Q: The target is translation initiation factor IF-1 from Candidatus Shapirobacteria: MKDITIKGLVTEVLPDQLFRVKLEDDKLIVAYLAGRLRLHHIRCLTGDTVSLVLSPDGNKGRIVYRG

The starting design is an 84-residue minibinder: GIITKKVIRKRFKKLAKEYQYLDSPGKIKEAKKDLKKLIDKLVSKIRKQGSEEEEDLLALVYDYQSYFYILIKQAQELIDWENQ

How does it sit on the target?

A: It lies with its third helix against the target. At one end, binder Glu55 and Asp56 form salt bridges with target Arg36. In the middle, binder Tyr62, Gln65 and Ser66 gather around target Arg38. Further along, binder Ile70 and Lys73 cover a hydrophobic patch around target Leu18 and Val30. All structures and binding outcomes here come from computation, not experiment.

Q: With that design as the baseline, is D56Q harmful or helpful?

A: Harmful, the predictions say. Binder Asp56 pairs with target Arg36, whereas the neutral glutamine finds no lasting partner. The salt bridge from neighbouring Glu55 to the same arginine also disappears, which suggests that the two acids hold it in place together.

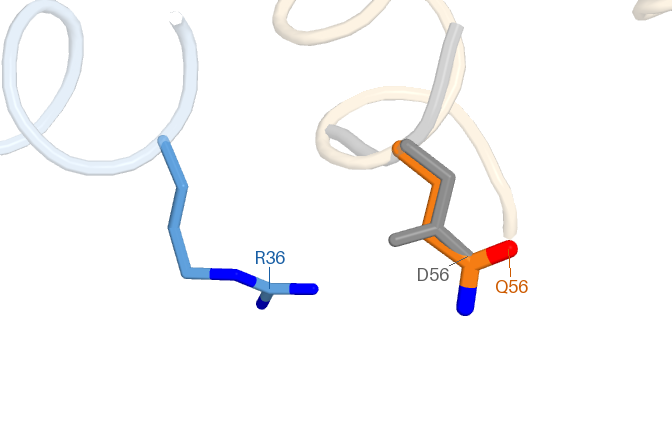
D56Q beside target Arg36, with the old side chain gray, the new one orange and target residues blue. In every panel, a dashed line is a polar contact in that particular model; the text counts only contacts that most of the models share.

Q: Should Q65W be considered a gain-of-binding mutant?

A: No, it is predicted to lose a great deal of binding. Binder Gln65 hydrogen bonds to target Arg38, which the tryptophan only grazes. Binder Tyr62 also loses its packing and backbone hydrogen bond with that arginine, and binder Ala59 leaves target Gly35. A new hydrogen bond from binder Tyr69 to target Asp16 apparently cannot compensate.

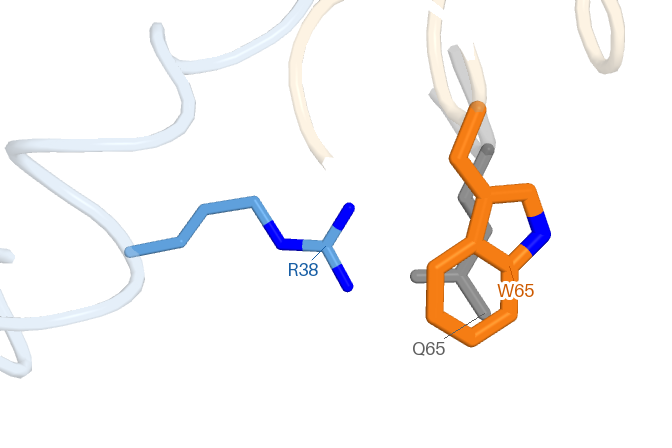
Q65W beside target Arg38.

Q: Would L58S+I70V+L71F be a stronger or a weaker candidate for binding?

A: Neither; it is modelled as about equivalent. Serine at 58 still rests against target Leu39, and valine at 70 keeps the isoleucine's contacts with target Leu18, Val30, Tyr32 and Lys60. Position 71 gives up a marginal contact with that lysine, while binder Tyr67 picks up target Tyr32. The baseline stays as it is.

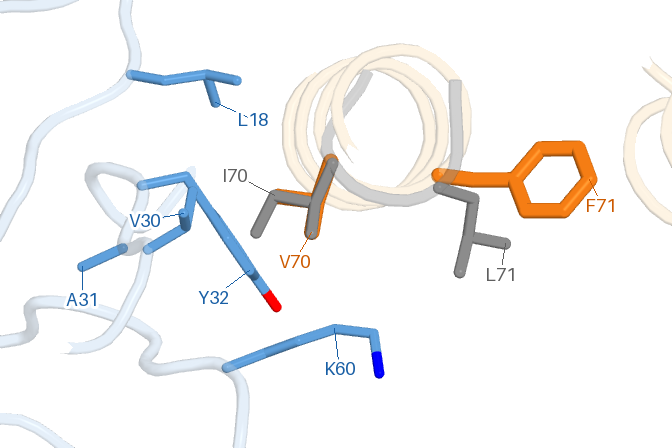
I70V and L71F with target Leu18, Val30, Tyr32 and Lys60.

Q: Does Q74H harm or help?

A: Neither, by prediction. Binder Gln74 only brushes target Lys60 in this baseline, and histidine makes no stable contact, so little is traded.

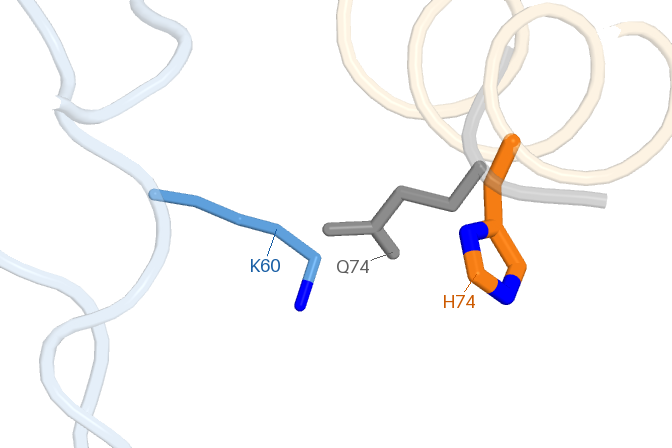
Q74H near target Lys60.

Q: Does L71W count as a gain of binding?

A: No, computed binding is about the same. Binder Leu71 is at the fringe of the interface, just reaching target Lys60. The larger tryptophan settles against nothing on the target, so its extra surface seems to go unused.

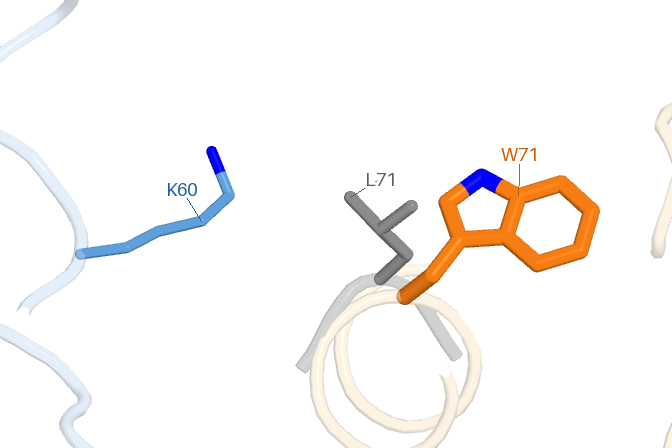
L71W near target Lys60.

Q: Would Y62W+S66V+I70M make a stronger or a weaker candidate?

A: Far weaker, the predictions suggest. In the baseline, Tyr62 lies against target Arg38 and Leu39, Ser66 meets target Tyr32 and Arg38, and Ile70 covers the hydrophobic patch. The mutant cannot be placed reliably, so its contacts are unknown. Crowding along the contact face is plausible, but no single substitution can be blamed.

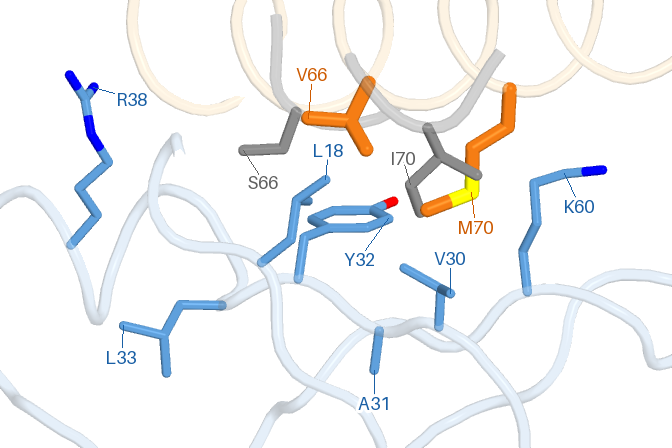
S66V and I70M with target Leu18, Val30, Tyr32, Arg38 and Lys60.

Q: Is I70F on its own harmful or helpful?

A: It is predicted to be very harmful. Binder Ile70 fits among target Leu18, Val30, Tyr32 and Lys60, and with phenylalanine no dependable binding arrangement emerges. Both side chains are hydrophobic, so the likely trouble is the size and shape of the rigid ring.

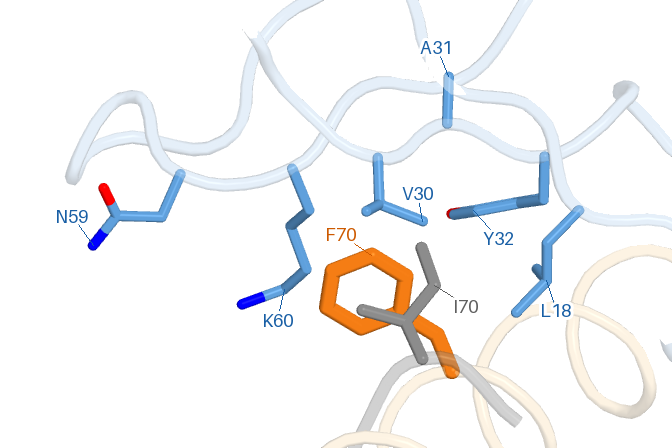
I70F among target Leu18, Val30, Tyr32 and Lys60.

Q: Should E55L+A59Y be considered a gain-of-binding mutant?

A: No, a large loss is expected, and its position on the target becomes uncertain. Leucine cannot reproduce the salt bridge and hydrogen bond that binder Glu55 makes with target Arg36 and His40. Tyrosine adds a large ring where binder Ala59 sits close against target Gly35 and Arg36. Either substitution could be responsible, or both.

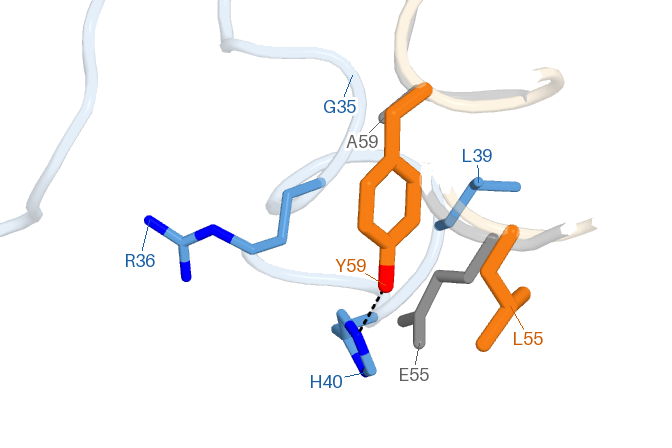
E55L and A59Y with target Gly35, Arg36, Leu39 and His40.

Q: Would Y69R+W81A be a stronger or a weaker candidate?

A: Stronger, as modelled. Binder Arg69 keeps the tyrosine's packing against target Asp16 and Leu18 and adds a hydrogen bond to the Asp16 backbone. The gain comes although it sits near the like charge of target Arg38, and binder Tyr62 loses its backbone hydrogen bond to that residue. Position 81 has no lasting target contact before or after, so Y69R is the likelier contributor, though the pair is not separated. Both substitutions enter the baseline.

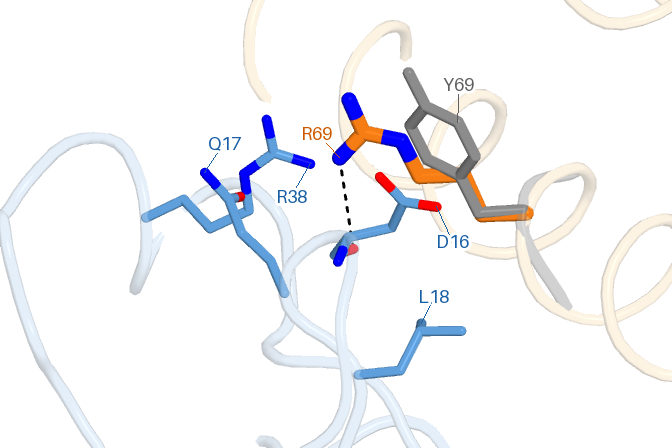
Y69R with target Asp16, Gln17, Leu18 and Arg38.

Q: On that baseline, is L58Y+D63T+Y67K harmful or helpful?

A: Very harmful, according to the predictions, which give no trustworthy placement. Binder Leu58 had packed against target Leu39, binder Asp63 had hydrogen bonded to the backbone of target Gly35, and binder Tyr67 had leaned on target Tyr32 and Lys60. Removing an acid and adding a lysine near this basic surface may be unfavorable, but the three effects cannot be told apart.

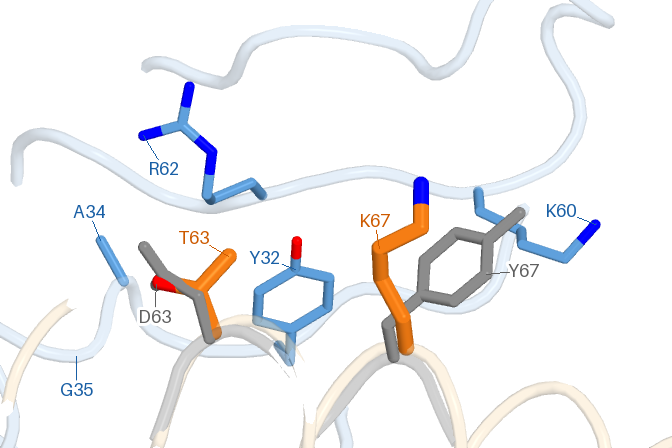
D63T and Y67K, laid onto the baseline's pose, with target Tyr32, Gly35, Lys60 and Arg62.

Q: Is Y62W+D63S a gain-of-binding mutant?

A: No, predicted binding falls sharply, again without a reliable complex. Tryptophan may be too bulky where binder Tyr62 meets target Arg38 and Leu39, and serine may be too short to reach the backbone of target Gly35 as the aspartate does. Neither substitution is seen alone, so both explanations are tentative.

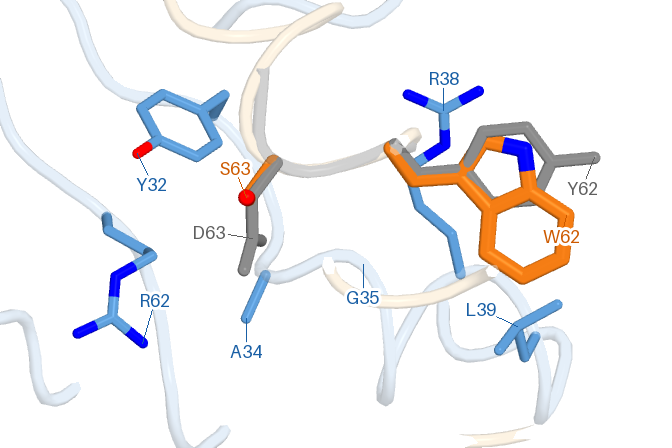
Y62W and D63S, laid onto the baseline's pose, with target Gly35, Arg38, Leu39 and Arg62.

Q: Would A59L bind more strongly or more weakly?

A: Much more weakly, by prediction. The methyl group of binder Ala59 tucks against target Gly35 and Arg36, and the leucine mutant finds no convincing fit. The helix probably passes too close to the target here to admit a larger side chain.

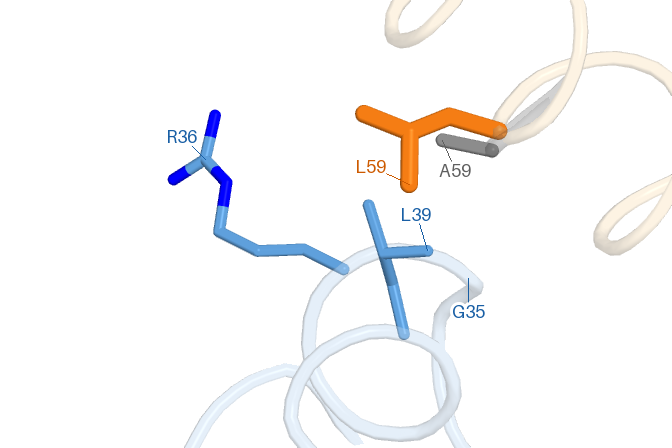
A59L with target Gly35, Arg36 and Leu39.

Q: Is E55G+L71A harmful or helpful?

A: It is computed to be very harmful. Glycine gives up the salt bridge to target Arg36 and the hydrogen bond to target His40, leaving only faint contact with the target's Arg36 and Leu39. It may also loosen the helix. Alanine at 71 loses just a glancing contact with target Lys60, and since that position tolerates other substitutions, E55G is the likelier cause.

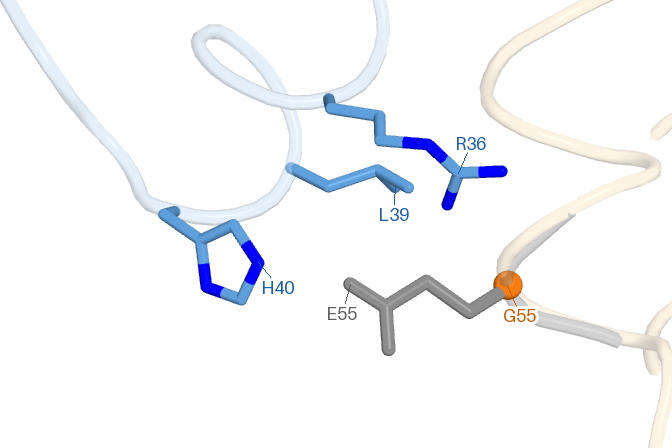
E55G with target Arg36, Leu39 and His40.

Q: Should S66D be considered a gain of binding?

A: No, it brings a large predicted loss. The contacts do not explain it: aspartate still touches target Tyr32, and the serine's hydrogen bond to target Arg38 becomes a salt bridge. Burying a larger, charged group in a tight space may cost more than the bridge returns.

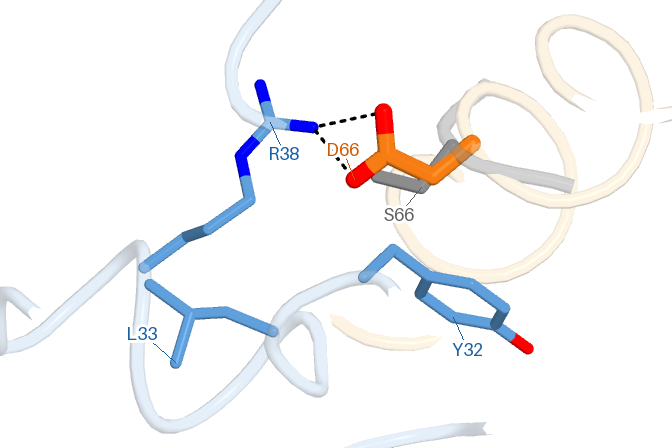
S66D with target Tyr32, Leu33 and Arg38.

Q: Would S66G be a stronger or a weaker candidate?

A: Far stronger, the predictions indicate. Glycine gives up the hydrogen bond to target Arg38 and only skims target Leu18 and Tyr32, but hydrogen bonds appear elsewhere: from the binder's Asp63 backbone to target Tyr32, from binder Arg69 to target Gln17, and from binder Gln74 to target Lys60. Removing the side chain probably lets the helix settle closer, which also fits the poor showing of the aspartate and valine mutants. S66G joins the baseline.

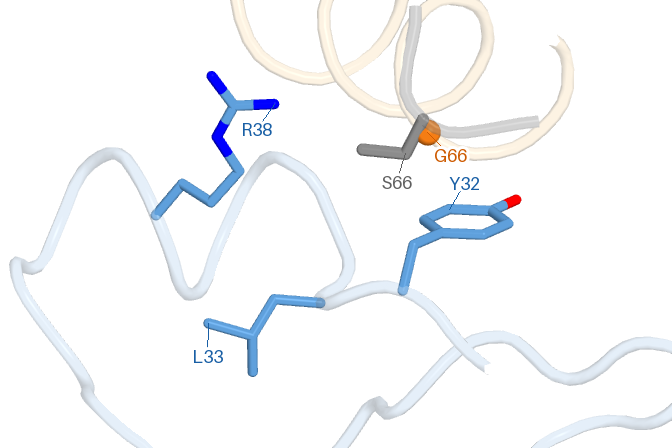
S66G with target Tyr32, Leu33 and Arg38.

Q: Is E18K+I70A+K73Y harmful or helpful?

A: Helpful, as modelled. Binder Tyr73 keeps the lysine's packing with target Leu14, Leu18 and Val30, and hydrogen bonds to target Arg20 where two positive charges had been close. Binder Ala70 retains only target Lys60 among the isoleucine's partners, and binder position 18, in the first helix, has no stable target contact either way.

Elsewhere, binder Gln74 gains packing with target Val30 and a hydrogen bond to the backbone of target Asn59. Binder Asp63 meets target Arg62 but loses its backbone bond to target Tyr32, and binder Arg69 loses its bond to the backbone of target Asp16. Relief of charge repulsion is a plausible reason for the gain, though no substitution is isolated. All three are carried forward.

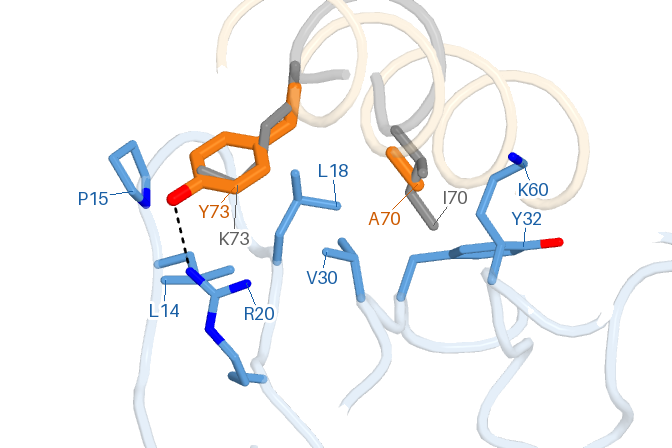
I70A and K73Y with target Leu14, Leu18, Arg20, Val30 and Lys60.

Q: Which design ranks best overall?

A: The one carrying E18K+S66G+Y69R+I70A+K73Y+W81A. It is predicted to bind far better than the start, with a confidently modelled interface. Its sequence is: GIITKKVIRKRFKKLAKKYQYLDSPGKIKEAKKDLKKLIDKLVSKIRKQGSEEEEDLLALVYDYQGYFRALIYQAQELIDAENQ

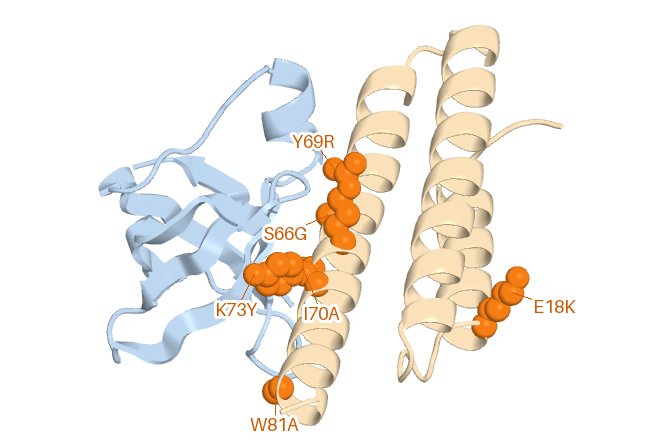
The whole final complex, with the target pale blue, the binder pale orange and side chains that differ from the start as orange spheres.

Q: What does this target want from a binder?

A: The predictions favor a close-lying helix with acids facing the target's arginines. Binder Glu55 and Asp56 pair with target Arg36, binder Glu77 pairs with target Arg20, and binder Asp63 reaches target Arg62 and the Gly35 backbone. Binder Tyr62 and Gln65 are best kept around target Arg38.

Where the fit seems tight, they favor small side chains: alanine at binder position 59, glycine at 66, and nothing bulkier than isoleucine at 70. Around the hydrophobic patch, the best design combines packing with hydrogen bonds through its Arg69, Tyr73 and Gln74, while position 71 is tolerant. The things to avoid are removing the acids at 55 and 56, adding bulk at 59, 65 or 70, and forcing a charge into 66, even when it offers a salt bridge.